# Reshaping a minibinder for a RelE/ParE family toxin

The target is a type II toxin-antitoxin system RelE/ParE family toxin from Pseudomonadota.

Target sequence: MKVVVHPAAADDLNNAADFYTSQASKQLGLALITEFENAALLLAENPELSTLWRAGTRRFILRRFPFNIVYCLFPDHIFVIAVAHQRRRPGYWRRRQ

Starting binder sequence: GIKTFTVRIKYSFDGEEYETVFEVESESDDPDEILQLIANMFKIWVNYPPPNPEDYIPIEEDEELVEAFIEVVRENMGGDIDIDEDALLDALNQ

Folding the sequences together gives this model.
Amino acid sequence: MKVVVHPAAADDLNNAADFYTSQASKQLGLALITEFENAALLLAENPELSTLWRAGTRRFILRRFPFNIVYCLFPDHIFVIAVAHQRRRPGYWRRRQ
Amino acid sequence: GIKTFTVRIKYSFDGEEYETVFEVESESDDPDEILQLIANMFKIWVNYPPPNPEDYIPIEEDEELVEAFIEVVRENMGGDIDIDEDALLDALNQ
């Protein structure tokens, strides 16, 4: 199944990776990106792997970083709408649906 | 000399357990400086700076994350220091 990433979700990911790179190391920033990419591949193969979460979205919890992939499941693709920090109050991505 | 610390952060989120591991280097032997280094790396991992800090739950208000931070300090500093919760919370808030 195809994975489509909302531009704002791509920004979420890149901003978080840039932060880890600048504050810790390039290796840590790359690890976040790699974990997102591996999770996206897993979701493409198993679109219903995660249960429904909020307002018609699904949540995939990253293992190594405090982030969730927030996505909507459509018949022909997965639409990633946020790479959301677990400690950030949810719902700010509502208009991205 | 340069010392290497392995930071293991274990915490629960939504009923599931998580663990991440990364390495930090220090040139200092001072326990207070080492504690602050560990606190800074923990804060970097847990809370990257948001555009609106009010959108985030403070670490010191999240008892599970405070416990995770205490465990990280114990794993990396062991019995070499007396770990006072107030000092640990102060390090997180700097």

Every structure and outcome here is a model's prediction rather than a laboratory measurement.

## 1. Positions 13 and 54

The first swaps were F to Y at position 13, in the binder's first strand, and E to D at position 54, in a loop. The starting design had no reliable placement on the target, so neither residue had known partners.

Following these conservative swaps, predicted binding was essentially unaltered. The placement stayed uncertain, and the start remained the parent.

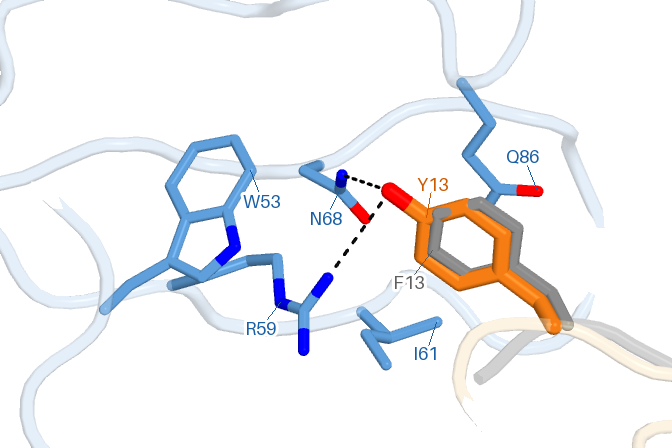
F to Y at position 13 (old side chain gray, new orange), with target residues including R59, I61 and Q86 in blue. These views use one predicted model apiece and draw its polar contacts as dashes; the text counts only contacts that most of the models share.

## 2. Positions 55 and 57

This step tried D to E at position 55 and I to D at position 57, both loop residues without assignable contacts.

The variant's predicted engagement with the target faded, and it was dropped. Replacing a hydrophobic side chain with a charged one may have hurt, but no trustworthy pose supported that explanation.

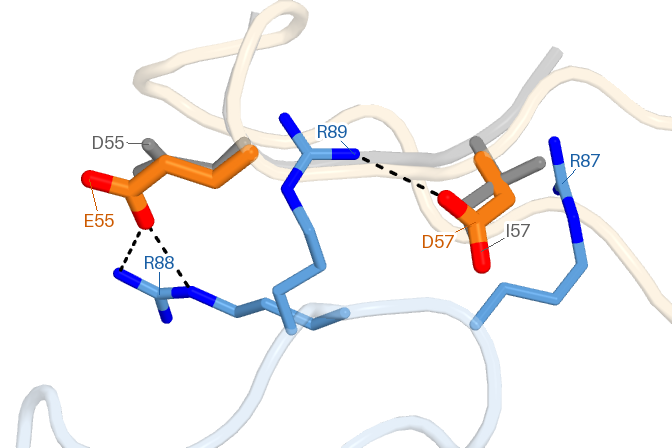
D to E at position 55 and I to D at position 57, with target R87, R88 and R89.

## 3. Positions 49 and 54

Next came P to K at position 49 and E to N at position 54, also loop residues with unknown partners.

The prediction: no real change in binding. The extra positive charge left the docking unresolved, and the parent stayed.

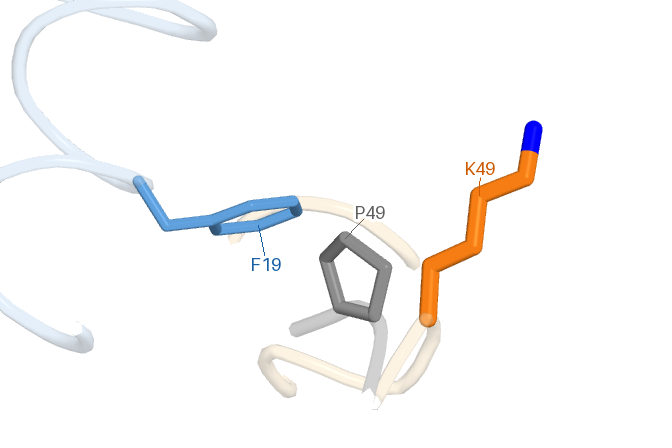
P to K at position 49, with target F19.

## 4. Positions 41 and 57

M to K at position 41, in the first helix, accompanied I to V at position 57. Neither original residue could yet be placed against the target.

With these swaps made, the parent was predicted to be the better binder, and was retained. Both reduced hydrophobicity, a possible cause, though the pose was still unreliable.

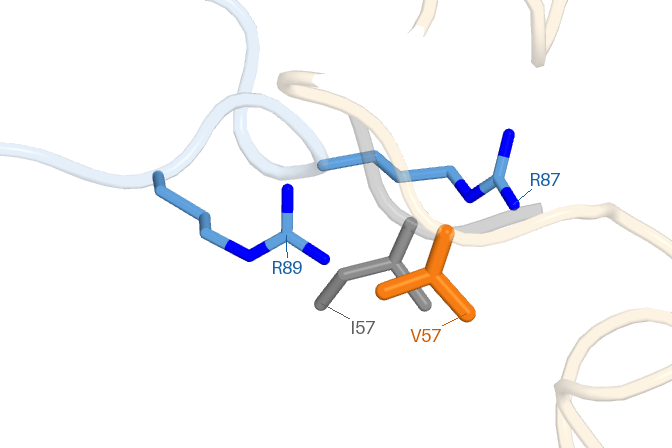
I to V at position 57, with target R87 and R89.

## 5. Positions 17 and 21

The second strand, its contacts likewise unknown, received E to L at position 17 and V to T at position 21.

Predicted affinity improved, and this variant became the parent. A credible pose emerged, although neither new residue touched the target consistently. Both suit β-strands, so the pair may have helped through the binder's fold.

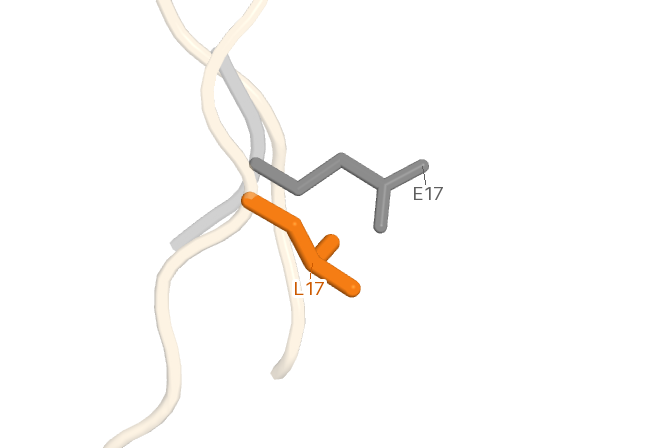
E to L at position 17, with no target residue near enough to draw.

## 6. Positions 45 and 76

This step paired W to H at position 45 with N to Q at position 76. In the first helix, W45 lay against target F65 and P66 and hydrogen-bonded to target Y20 and R64. N76, in the second helix, had no lasting contact.

Following the swaps, modelled binding was about the same, so the parent stood. H45 kept F65 and P66, bonded to Y20 through its side chain and reached target H85 through its backbone. The pose shifted, trading a salt bridge with target R59 for one with R63, perhaps an even exchange.

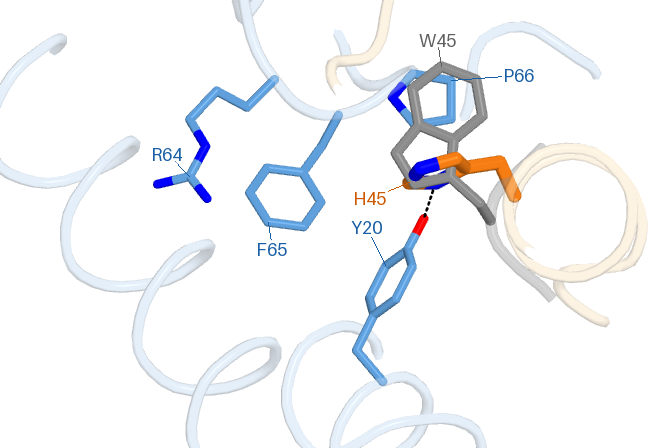
W to H at position 45, with target Y20, R64, F65 and P66.

## 7. Positions 45 and 69

W to H at position 45 returned, now with F to I at position 69. W45 still occupied the target's Y20, F65 and P66 patch, while F69, in the second helix, had no persistent partner.

Predicted engagement intensified, and both swaps were kept. H45 made the same contacts as in step 6. The pose shifted, losing binder D14's salt bridge to target R59 while binder T20 met target P66 and T21 bonded to Q86. Since H45 had previously come with a tie, I69 may have contributed indirectly, perhaps through internal packing.

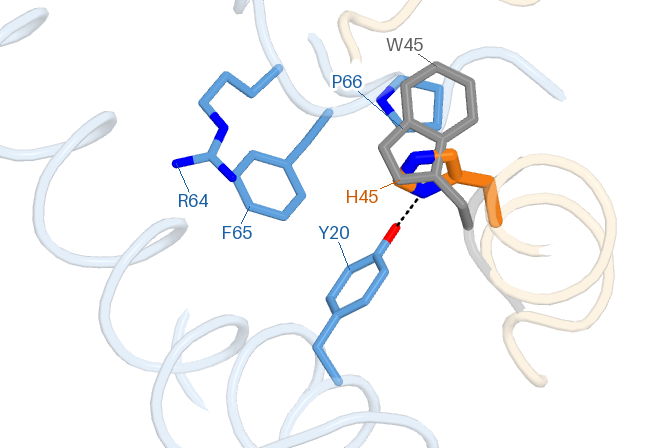
W to H at position 45, with target Y20, R64, F65 and P66.

## 8. Positions 13 and 62

F to Y at position 13 was retried with D to T at position 62. F13 only grazed target R89, and D62, in a loop, had no regular contact.

The computed result: no appreciable change in binding, and no new parent. Y13 also just brushed R89, its hydroxyl apparently finding no partner.

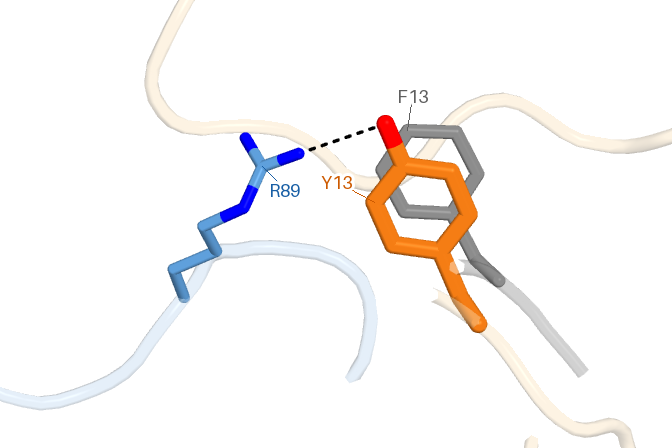
F to Y at position 13, with target R89.

## 9. Positions 56 and 62

The swaps were Y to Q at position 56 and D to N at position 62. The loop residue Y56 rested against target H85, R87 and R88, whereas D62 made no consistent contact.

With these swaps in, the parent was outperformed in predicted binding and replaced. Q56 retained only R87, and N62 stayed uninvolved, but binder P50 and I57 now met target R88. Removing the bulky ring may have let the loop settle closer.

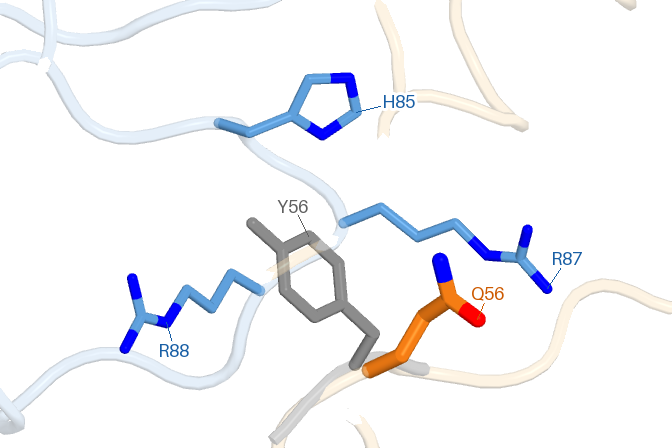
Y to Q at position 56, with target H85, R87 and R88.

## 10. Positions 41 and 44

The first helix took M to F at position 41 and I to P at position 44. M41 had touched target L28, and I44 target F19 and Y20.

Predicted affinity fell sharply, and the variant was discarded. No dependable pose remained. Proline cannot donate a helical hydrogen bond and probably distorted this segment, though the larger F41 could share the blame.

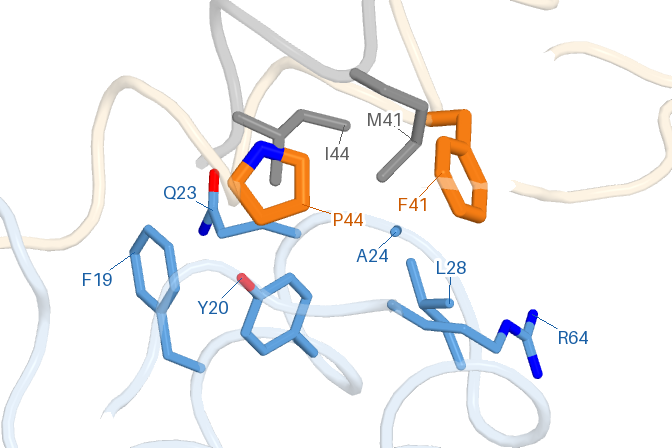
I to P at position 44 and M to F at position 41, with target residues including F19, Y20 and L28.

## 11. Positions 13 and 68

F to V at position 13 came with A to S at position 68. F13 still skimmed target R89, while A68, in the second helix, had no stable partner.

Following these swaps, predicted binding was greatly enhanced, giving a new parent. V13 nestled against target R87, and S68 stayed out of contact. Binder Y11 gained a hydrogen bond to target Q86, while E16 formed a salt bridge and Y18 a hydrogen bond with target R59. These apparently outweighed the loss of E16's bridge to target R54 and T21's bonds to Q86. Compact valine plausibly let the strands reseat, though its effect was not isolated.

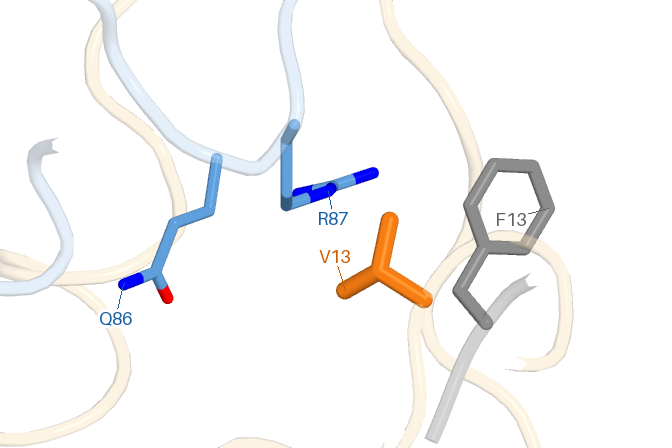
F to V at position 13, with target Q86 and R87 and the old binder overlaid on the new pose.

## 12. Positions 44 and 58

This step made I to W at position 44 and P to V at position 58. I44 sat against target F19, Y20 and Q23, and the loop residue P58 grazed R87.

Modelled engagement faded steeply, so the parent stayed. W44 reached target A24 and L28 but left F19, and V58 had no lasting contact. The pose moved, breaking the links from binder Y11, V13 and E16 to target Q86, R87 and R59. Tryptophan may have been too bulky, or the loop may have needed proline's rigidity.

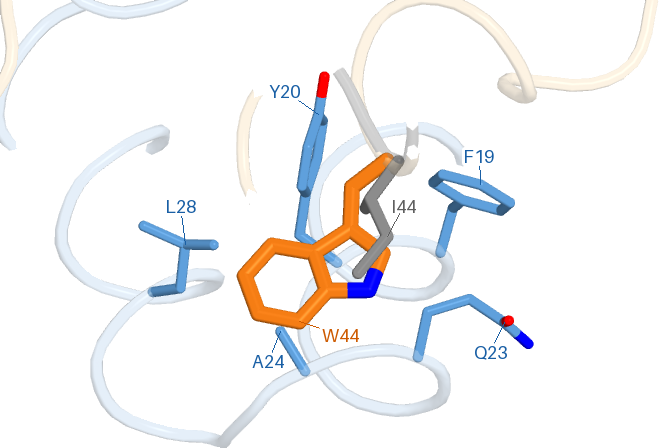
I to W at position 44, with target F19, Y20, Q23, A24 and L28.

## 13. Positions 45 and 59

H to F at position 45 joined I to L at position 59. H45 bonded to target Y20 and H85 and touched F65 and P66. I59, in a loop, leaned on R87.

The prediction: much the same binding, and the parent was retained. F45 kept F65 and P66, added L28 and bonded to Y20 and H85 through its backbone, while L59 held R87. A ring at 45 seemed to matter more than its polarity.

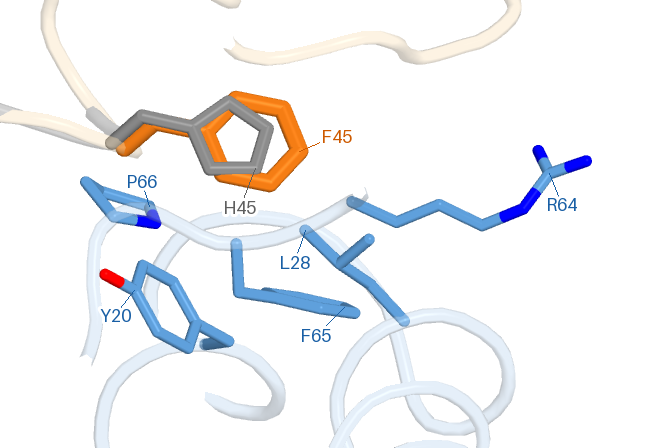
H to F at position 45, with target Y20, L28, R64, F65 and P66.

## 14. Positions 72 and 76

The second helix received V to S at position 72 and N to Q at position 76. Neither old residue touched the target consistently.

With this pair in place, the parent was outperformed as a predicted binder, and both swaps carried forward. The new residues also stayed off the interface, so contacts did not explain the gain.

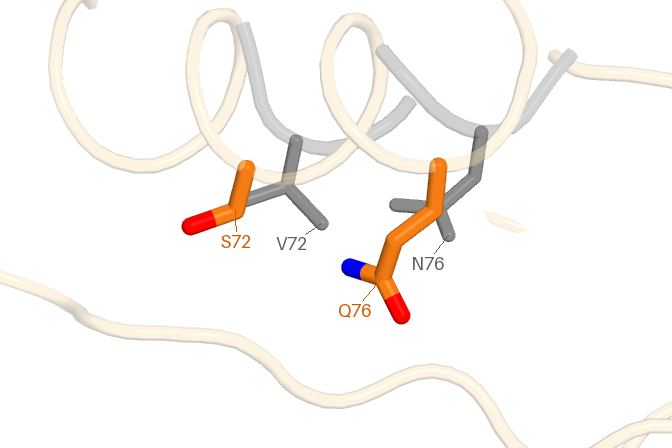
V to S at position 72 and N to Q at position 76, with no target residue near enough to draw.

## 15. Positions 11 and 54

Y to R at position 11 was combined with E to I at position 54. From the first strand, Y11 hydrogen-bonded to target Q86, while E54 only brushed R89.

Predicted affinity was greatly reduced, and the variant was set aside. R11 put a positive charge beside target R87, and I54 still just grazed R89. Binder V13 lost R87, and E16 and Y18 lost R59. Repulsion was a likely cause, possibly compounded by removing an acid near the target's arginines.

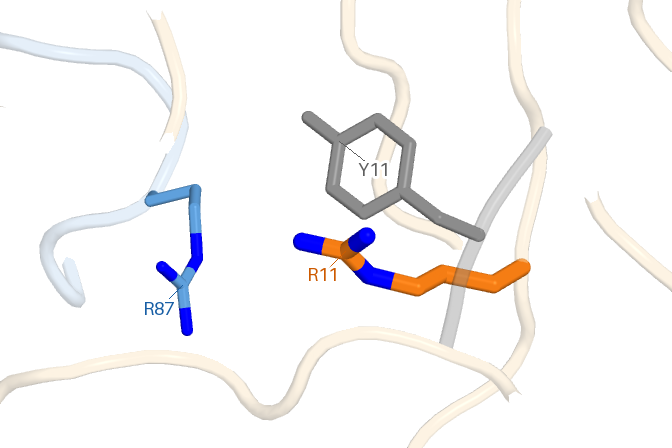
Y to R at position 11, with target R87 and the old binder overlaid on the new pose.

## 16. Positions 40 and 91

The swaps were N to D at position 40, in the first helix, and A to L at position 91, in the third. Neither old residue had a regular target partner.

Following them, computed binding was effectively unaltered, so the parent stood. Both new side chains remained uninvolved, and an added contact between binder T21 and target R63 brought no evident benefit.

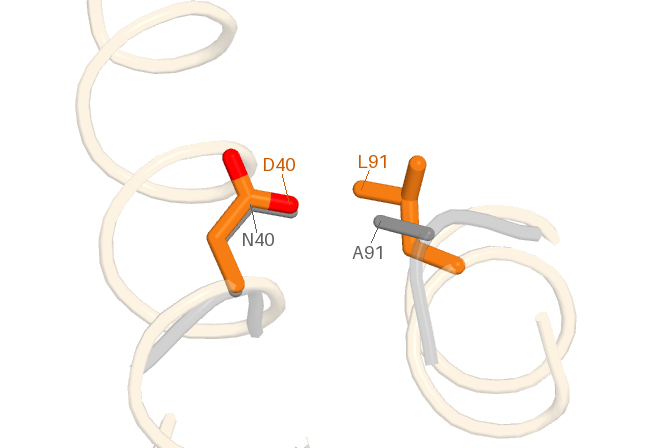
N to D at position 40 and A to L at position 91, with no target residue near enough to draw.

## What this target wants

The best design came from step 14. It had a confident modelled interface and was predicted to bind far better than the start.

Final binder sequence: GIKTFTVRIKYSVDGELYETTFEVESESDDPDEILQLIANMFKIHVNYPPPNPEDQIPIEENEELVESIIESVREQMGGDIDIDEDALLDALNQ

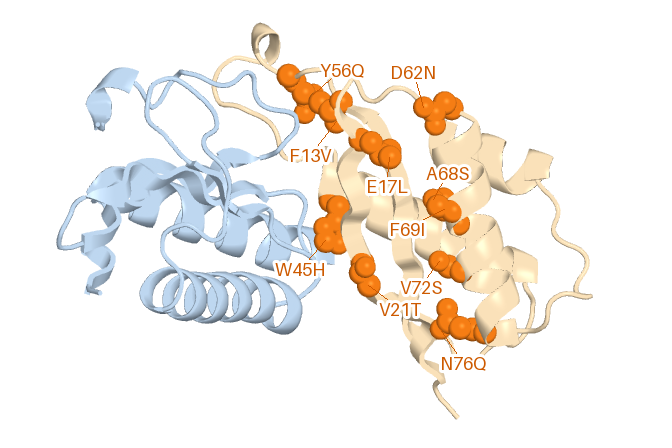
The whole final complex, with the target pale blue, the binder pale orange and side chains that differ from the start as orange spheres.

On the target's hydrophobic patch, the predictions favored nonpolar side chains of moderate size: binder M41 against L28, and I44 against F19, Y20 and Q23. Position 45 suited a ring, H or F, against target F65 and P66. Binder Y48 and P49, both original residues, covered more of target F19.

Around the target's arginine-rich loop, the favored designs used compact V13, flexible Q56 and aliphatic residues at 57 and 59 against R87, with P50 and P51 against R88. Backbone hydrogen bonds from binder D55 and I57 held target R89 and R87. The strands supplied polar anchors: binder Y11 to target Q86, acidic E16 and hydroxyl-bearing Y18 to R59, and T21's backbone to R63.

The predictions argued against positive charge at binder position 11, proline or tryptophan at 44, and D or V at 57, although each was tried alongside another swap. They also favored exploring beyond the interface, since some gains came from residues with no lasting target contact.